# Reading a minibinder interface on a DUF4180 protein

A cysteine sits beside a glutamate on one helix of the target, a DUF4180 domain-containing protein from Enterobacteriaceae. An 84-residue minibinder meets this site and its surroundings mainly through its third and fourth helices.

Target sequence: MMTEELIQTGEIKVLCFAEQGSTFDDDAVREGIGQAIELQAEWIALPIKRLPDSFFDLRTGVAGLWLQKLVNYRLGLAILGDVEPWQRKSKALEALIVECNRGKSCWFLPDLASLQERLAKTGQ

Starting binder: SRLVRRLKREALEALREFLEGVKRGEARRYAANVRRRAKAYAEESGNEVLWIIVKAYIRSIKSGDEDSKEELIEHIEKHIERLQ

Here is the predicted structure of the unmutated complex.
């Protein structure tokens, strides 16, 4: 199934996953990392709809684990979609989103265009 | 590398102390040290995940949201577990 697409913004390649598809699990993350390495992508973009509820439940540790795995391979993670419903449920999650967006490794952004714009400003 | 492993160990120790501080309502006393150790590990390893998460923990505590305290404790415990 062709659920992912390689997009280029300047010299930065982003492996973008479609909104249609199964919910990501640990195996899908591992496979996505392998695909990103093979395609020489520097970023993986995941639609928020493809993330399991456990990703947003900080008590599970899933978000930290996945981010750690990507960073180990020098990959950035962009989560695309509306985060506001999740932020309202947890102040700890809101704080994580804020600190991720202030860093270099993980960004929560509304859409792919926002990601491309931010990469264009920082990747030069 | 031996430096990166030492810095990781020191950051984890600081995080455990911070966790105990959170449980006792004394997290602010440990915030500077855990932030400093997490930053040092991030700079030397090139991996900022722990530092991002520690900054998020500190921000959450400064907000004063008691409802988030148990969630925060569980998240810290799980993260320590995954880093060992």
């Amino acid at each position: 199934m062709m659920t992912e697409e390689l997009i280029q913004t300047g010299e930065i390649k982003v492996l973008c996953f479609a909104e249609q598809g199964s919910t990501f699990d640990d195996d899908a993350v591992r496979e996505g990392i392998g695909q990103a390495i093979e395609l020489q992508a520097e970023w993986i973009a995941l639609p928020i709809k493809r993330l399991p509820d456990s990703f947003f439940d900080l008590r599970t540790g899933v978000a930290g684990l996945w981010l750690q795995k990507l960073v180990n391979y020098r990959l950035g993670l962009a989560i695309l979609g509306d985060v506001e419903p999740w932020q309202r449920k947890s102040k700890a999650l809101e704080a994580l989103i804020v600190e991720c967006n202030r860093g270099k490794s993980c960004w929560f952004l509304p859409d792919l265009a926002s990601l491309q714009e931010r990469l264009a400003k920082t990747g030069q | 590398s031996r430096l990166v492993r030492r810095l990781k160990r020191e950051a984890l120790e600081a995080l455990r102390e911070f966790l105990e501080g959170v449980k006792r309502g004394e997290a602010r006393r440990y915030a500077a040290n855990v932030r400093r150790r997490a930053k040092a590990y991030a700079e030397e390893s090139g991996n900022e995940v722990l530092w991002i998460i520690v900054k998020a923990y500190i921000r959450s505590i400064k907000s004063g949201d008691e409802d988030s305290k148990e969630e925060l404790i569980e998240h810290i415990e799980k993260h320590i577990e995954r880093l060992q």

Every structure and effect described here comes from computational prediction, with nothing measured. Each step mutates the baseline, meaning the best design so far.

## His75Ser

Problem: What happens when serine replaces histidine on binder helix 4?

Solution: Predicted affinity increases, and His75Ser joins the baseline. Serine keeps histidine's contact with target Leu58 and adds a hydrogen bond to its backbone, suggesting that a small polar group fits well here. Elsewhere, binder Ser60 meets target Ala92, while hydrogen bonds to target Asn72 and Thr60 disappear.

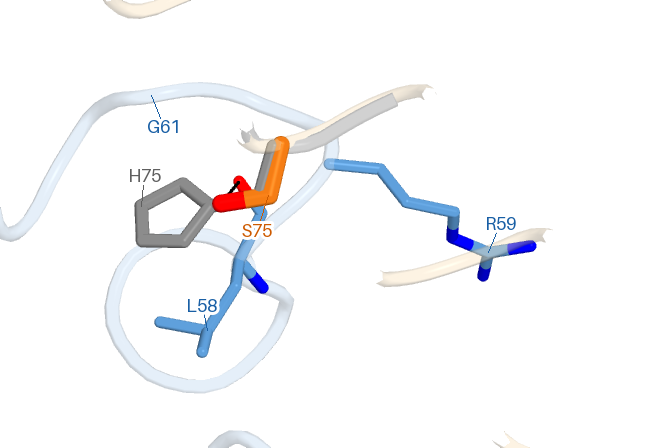
His75Ser, with the old side chain gray, the new one orange, and target Leu58, Arg59 and Gly61 blue. In every panel, a dashed line is a polar contact in that particular model; only those that persist from model to model count as bonds in the text.

## Ile52His/Lys78Tyr

Problem: How do aromatic rings fare at these positions on helices 3 and 4?

Solution: The design ranks far worse. Binder Ile52 touches target Glu99 and Cys100, but histidine keeps only Cys100, and binder Glu48 loses its backbone bond to target Ser105. Tyr78 retains lysine's contacts with target Thr60 and Gly61. The losses lie along helix 3, though neither mutation is isolated.

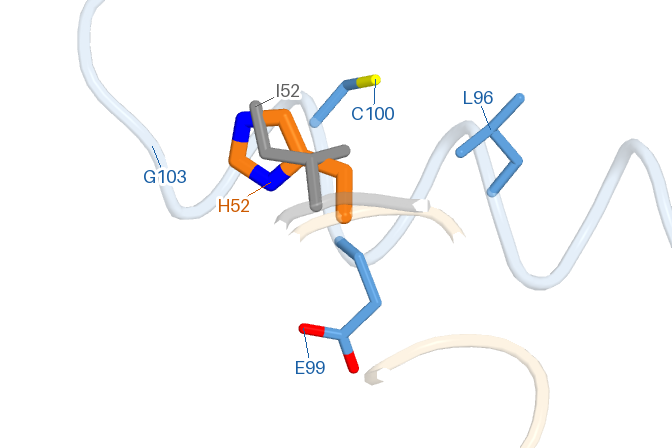
Ile52His beside target Leu96, Glu99 and Cys100.

## Ile52Leu

Problem: What does exchanging isoleucine for its isomer do on helix 3?

Solution: Predicted affinity decreases. Leucine still lies against target Glu99 and Cys100, but binder Lys55 loses its salt bridge to Glu99, and binder Glu48 leaves target Gly103. Moving the side chain's branch may unsettle these neighbors.

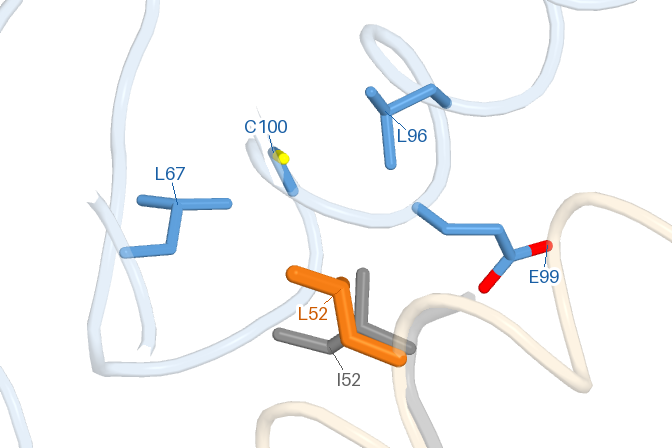
Ile52Leu among target Leu67, Leu96, Glu99 and Cys100.

## Asn47Arg

Problem: What follows from a long, positive side chain in the loop before helix 3?

Solution: The ranking is essentially unchanged. Contact shifts from target Val71 to Gln68. Binder Arg82 gains hydrogen bonds to the target backbone at Thr60 and Gly61, while binder Lys55 loses its salt bridge, so gains and losses may cancel. Asn47 stays.

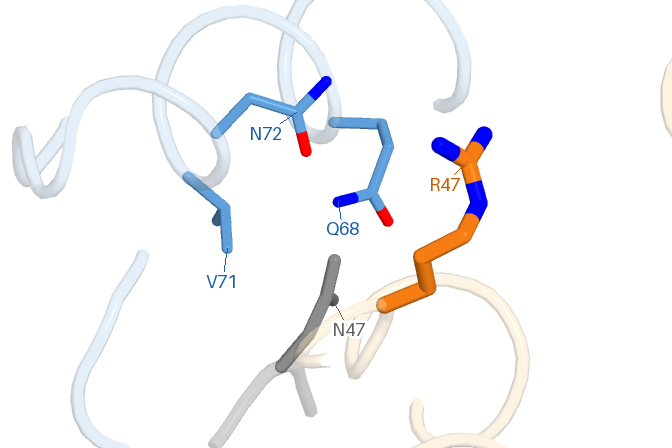
Asn47Arg near target Gln68, Val71 and Asn72.

## Arg59Lys/Ser75Val

Problem: Helix 3 swaps one positive residue for another, and helix 4 takes a valine. What results?

Solution: This is a much poorer predicted binder. Lys59 preserves the salt bridge to target Glu99 but loses arginine's contacts with Ala95 and Val98. Val75 still touches target Leu58, yet has no hydroxyl to bond with its backbone. Either mutation could be responsible.

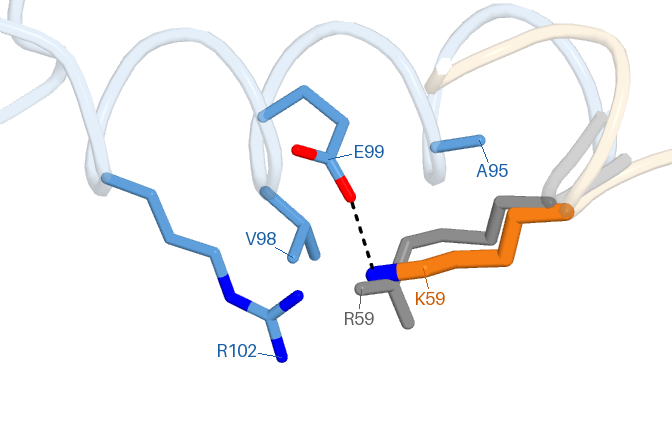
Binder Arg59Lys with target Ala95, Val98, Glu99 and Arg102.

## Glu48Asn/Ile52Leu

Problem: How does Ile52Leu fare alongside a shorter, neutral residue at the start of helix 3?

Solution: The pair ranks worse. Binder Glu48 hydrogen-bonds to the target loop at Lys104 and Ser105, whereas asparagine only grazes Val71 and Ser105. Leu52 keeps isoleucine's partners and adds target Leu96. Since Ile52Leu also ranks worse alone, the cost of losing the loop bonds is unclear.

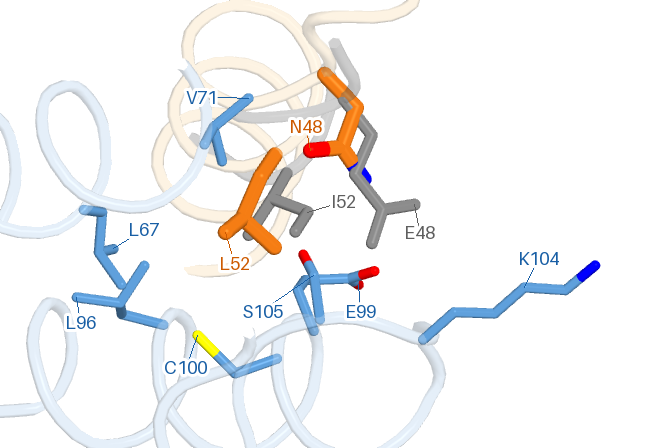
Glu48Asn/Ile52Leu with target Val71, Leu96, Glu99, Cys100, Lys104 and Ser105.

## Ala56Leu/Ser75Arg

Problem: What comes of enlarging a small residue on each of helices 3 and 4?

Solution: Predicted affinity decreases sharply. Leu56 keeps target Ala95 and Leu96 but loses Glu99. Arg75 gives up serine's hydrogen bond and merely brushes target Leu58 and Arg59. One or both positions may lack room for a large side chain.

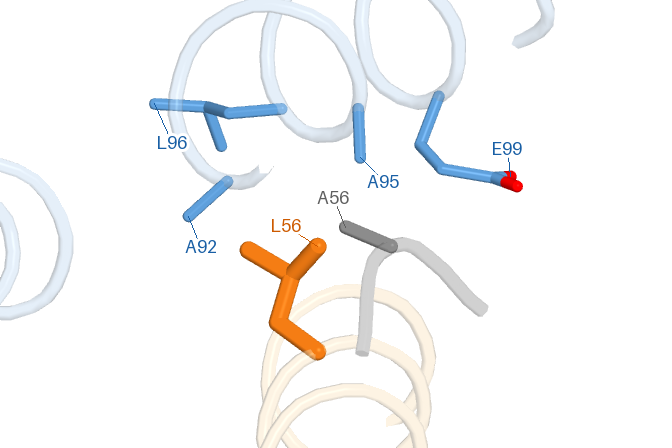
Ala56Leu facing target Ala92, Ala95, Leu96 and Glu99.

## Trp51Glu/His79Glu

Problem: Glutamates replace rings on helices 3 and 4. How does the design respond?

Solution: It ranks better, and both mutations enter the baseline. Binder position 51 makes no lasting target contact in either form, and position 79 goes from none to a faint touch on target Gly61 and Gly64. Binder Asn47 gains a hydrogen bond to target Gln68, but other interactions vanish, including binder Lys55's salt bridge. The contacts do not clearly explain the gain.

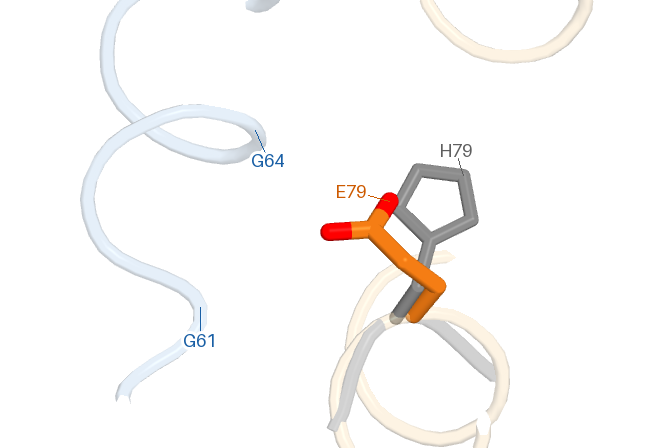
His79Glu near target Gly61 and Gly64.

## Ile53Phe/Ser60Val

Problem: What does extra nonpolar bulk along helix 3 do?

Solution: The pair is predicted to boost binding and is carried forward. Where Ile53 only skims target Gly64 and Leu96, phenylalanine rests against both and Ala63. Val60 makes steady contact with target Ala92, which serine only grazes. Fuller packing plausibly explains the gain, though the credit cannot be divided. It comes despite binder Ser75 losing its hydrogen bond.

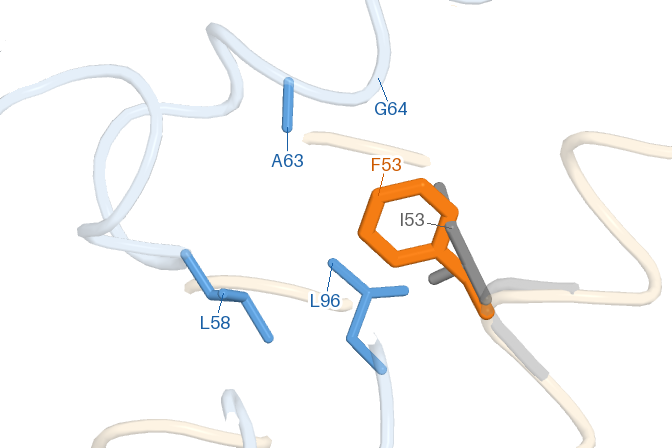
Ile53Phe among target Leu58, Ala63, Gly64 and Leu96.

## Arg59Lys/Glu71Tyr

Problem: What if lysine on helix 3 accompanies tyrosine on helix 4?

Solution: Predicted affinity holds about level, and the baseline stands. Lys59 retains target Ala95 and the Glu99 salt bridge. Tyr71 keeps glutamate's hydrogen bond to target Ser90 and adds one to the Leu58 backbone. Extra contacts need not raise a ranking.

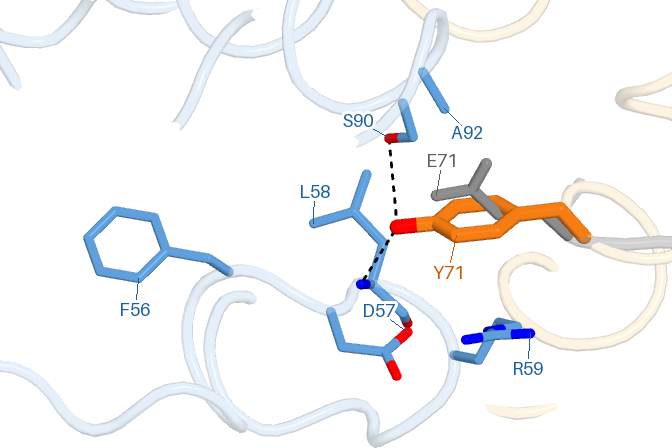
Glu71Tyr with target Leu58, Arg59, Ser90 and Ala92.

## Glu71Ile/Leu83Ala

Problem: Helix 4 loses a charge and has a leucine trimmed near its end. What is the effect?

Solution: The design ranks about the same, and neither mutation is kept. Ile71 touches target Arg59 but loses Ala92 and the Ser90 hydrogen bond, suggesting that bond is dispensable. Ala83 gives up only a marginal contact with target Gln68.

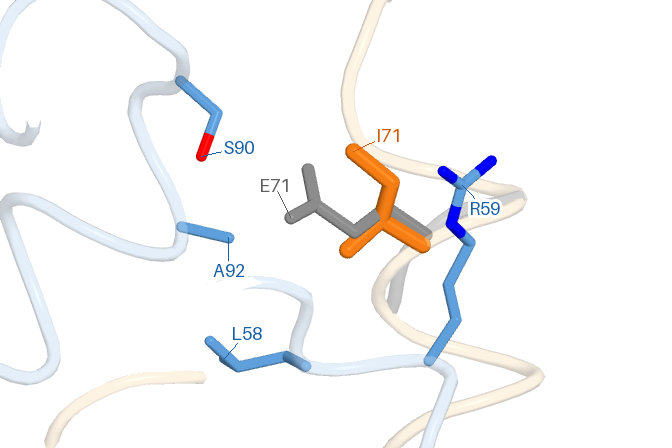
Glu71Ile beside target Leu58, Arg59, Ser90 and Ala92.

## Glu71Gln

Problem: What happens when the same glutamate becomes a neutral amide?

Solution: Predicted binding is much the same, so Glu71 remains. Glutamine reproduces the contacts with target Arg59 and Ala92 and the bond to Ser90. The negative charge appears unnecessary.

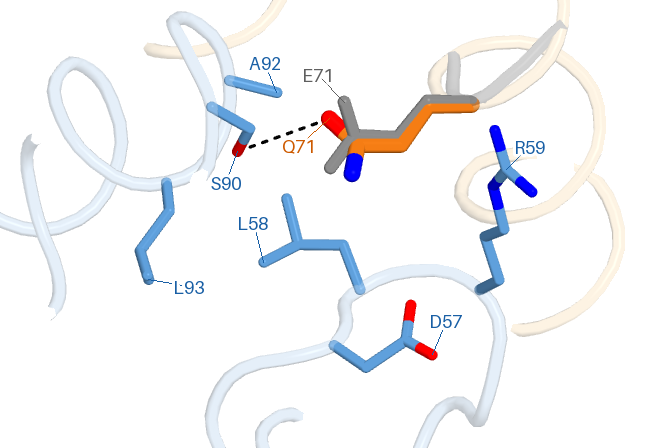
Glu71Gln near target Asp57, Arg59, Ser90 and Ala92.

## Val60Tyr/Glu70Asp

Problem: How do a ring on helix 3 and a shorter acid on helix 4 compare with the baseline?

Solution: They rank about level with it and are set aside. Tyr60 keeps valine's contact with target Ala92 and reaches Lys91, while binder Glu71 loses Ala92, perhaps an even trade. Neither acid at binder position 70 steadily engages the target.

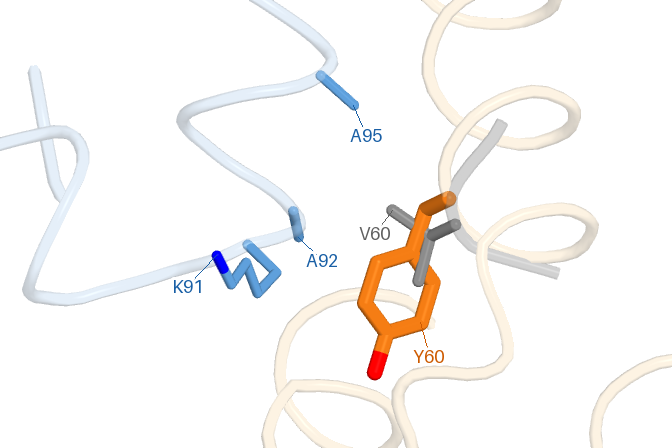
Val60Tyr facing target Lys91, Ala92 and Ala95.

## Gly46Gln/Phe53Tyr

Problem: A binder loop glycine gains a side chain, and a helix 3 ring gains a hydroxyl. What follows?

Solution: Predicted affinity is effectively unchanged, as is the baseline's makeup, since neither mutation is adopted. Tyr53 loses target Ala63 but keeps Gly64 and Leu96 and hydrogen-bonds to the Gly64 backbone, so either ring seems to fit. Gln46, like glycine, stays at the fringe near target Val71.

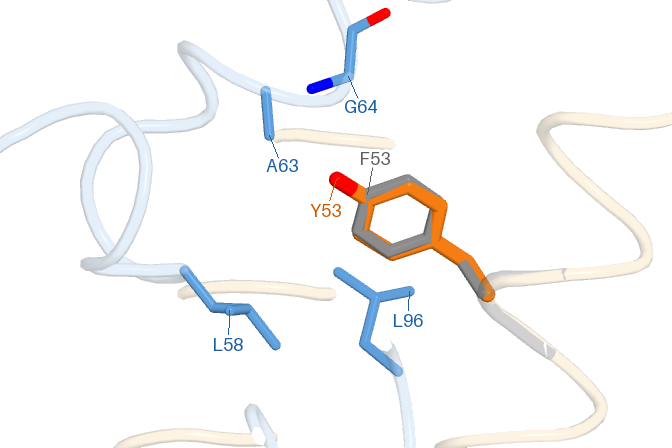
Phe53Tyr among target Leu58, Ala63, Gly64 and Leu96.

## Ile52Lys/Arg59Leu

Problem: What if positive and nonpolar side chains trade places on helix 3?

Solution: This is a comparable predicted binder, leaving the baseline in place. Lys52 keeps target Glu99 but loses Cys100. Leu59 touches target Ala95 and Glu99, giving up both arginine's salt bridge and its closeness to the positive target Arg102. Reduced repulsion may offset the lost attraction.

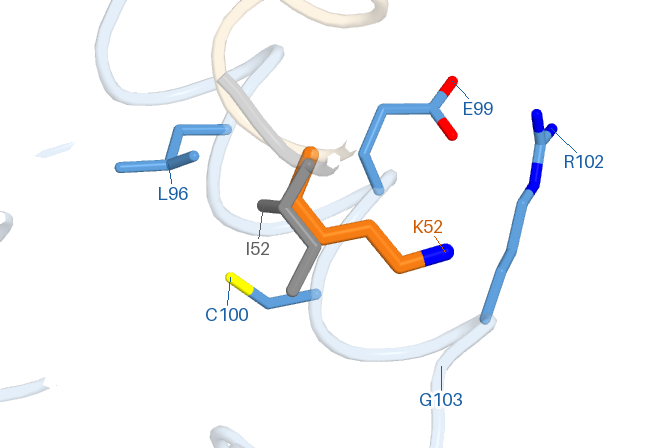
Ile52Lys with target Glu99, Cys100 and Arg102.

## Ile52His/Arg59Tyr

Problem: How do rings fare at those same positions?

Solution: The ranking hardly moves, and neither is retained. His52 keeps target Glu99 and Cys100. Tyr59 touches target Lys91 and Ala95 without a salt bridge, and binder Glu48 loses its bonds to target Ser105. The contrast with Ile52His/Lys78Tyr suggests that the partner mutation or the baseline matters.

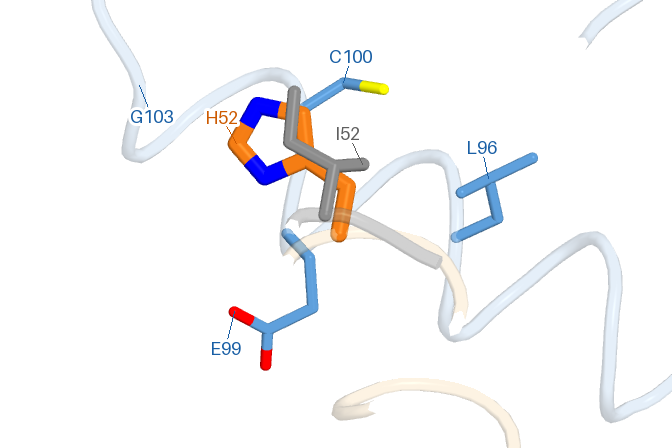
Ile52His near target Leu96, Glu99, Cys100 and Gly103.

## Lys78Trp

Problem: What does tryptophan do in place of a helix 4 lysine?

Solution: Predicted affinity stays similar, and Lys78 remains. Both side chains lie against target Thr60 and Gly61. Tryptophan adds hydrogen bonds to the target backbone at Arg59 and Thr60, with no evident benefit.

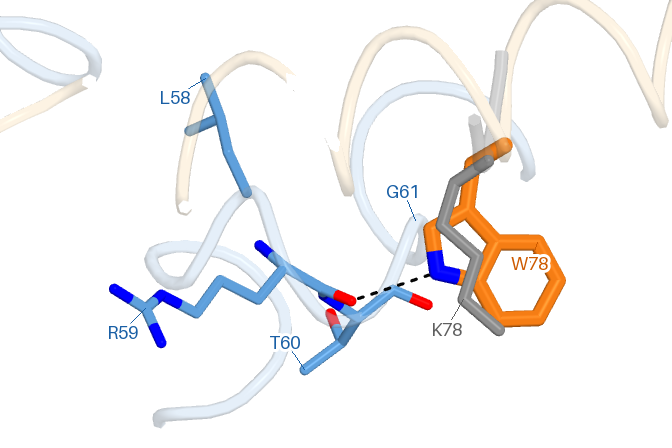
Lys78Trp beside target Arg59, Thr60 and Gly61.

## Asp65Asn

Problem: What comes of neutralizing an acid in the loop between helices 3 and 4?

Solution: The design ranks alongside the baseline, which keeps Asp65. Both residues touch target Lys91 without a salt bridge, which may explain why the charge matters little.

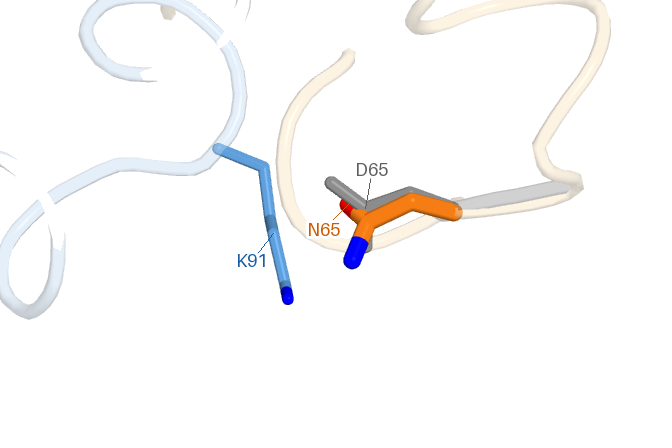
Asp65Asn next to target Lys91.

## Lys55His/Glu74Trp

Problem: Rings replace charged residues on helices 3 and 4. What is the result?

Solution: Predicted binding is about equal, and the pair is not adopted. His55 preserves the contact with target Glu99, and Trp74 that with target Arg59. Neither original residue forms a salt bridge in this baseline, so there may be little to lose.

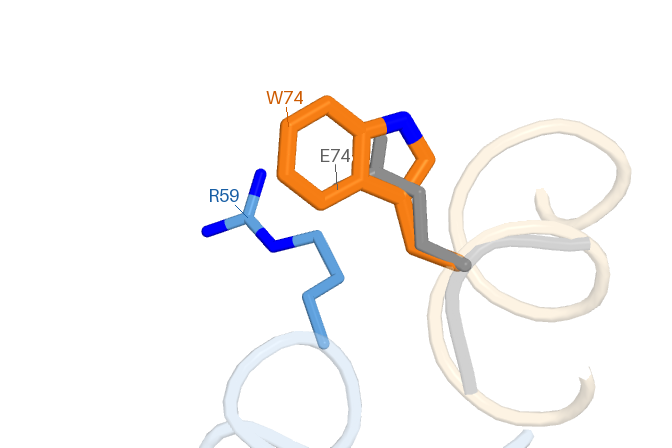
Glu74Trp next to target Arg59.

## His75Ser/Trp51Glu/His79Glu/Ile53Phe/Ser60Val

The best design overall carries these five mutations. It ranks far better than the start, and its interface is predicted with confidence.

Final binder: SRLVRRLKREALEALREFLEGVKRGEARRYAANVRRRAKAYAEESGNEVLEIFVKAYIRVIKSGDEDSKEELIESIEKEIERLQ

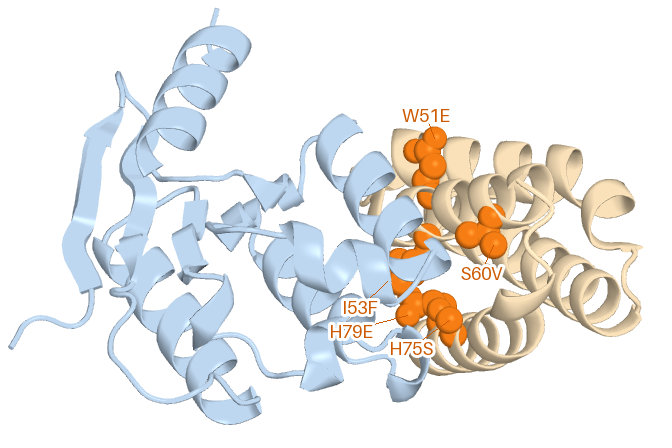
The final complex, with the target pale blue, the binder pale orange and side chains that differ from the start as orange spheres.

The predictions favor a nonpolar face on binder helix 3: an aromatic ring at 53 against target Gly64 and Leu96, together with valine or tyrosine at 60 over target Ala92. Binder Val49, Ile52 and Ala56 complete that face, meeting target Leu67, Cys100 and Ala95 respectively, while binder Glu48 bonds to the target's Lys104–Ser105 loop. On helix 4, they favor a small serine at 75 beside target Leu58. Glutamates at binder positions 51 and 79 are favored as a pair, for unclear reasons.

Binder positions 47, 65, 71 and 78 each tolerate a different chemistry without predicted gain, and the salt bridge from binder position 59 appears replaceable. The predictions argue against leucine at binder position 52, while histidine there depends on context. They also suggest avoiding larger side chains at binder positions 56 and 75, although the steep losses there come from paired mutations.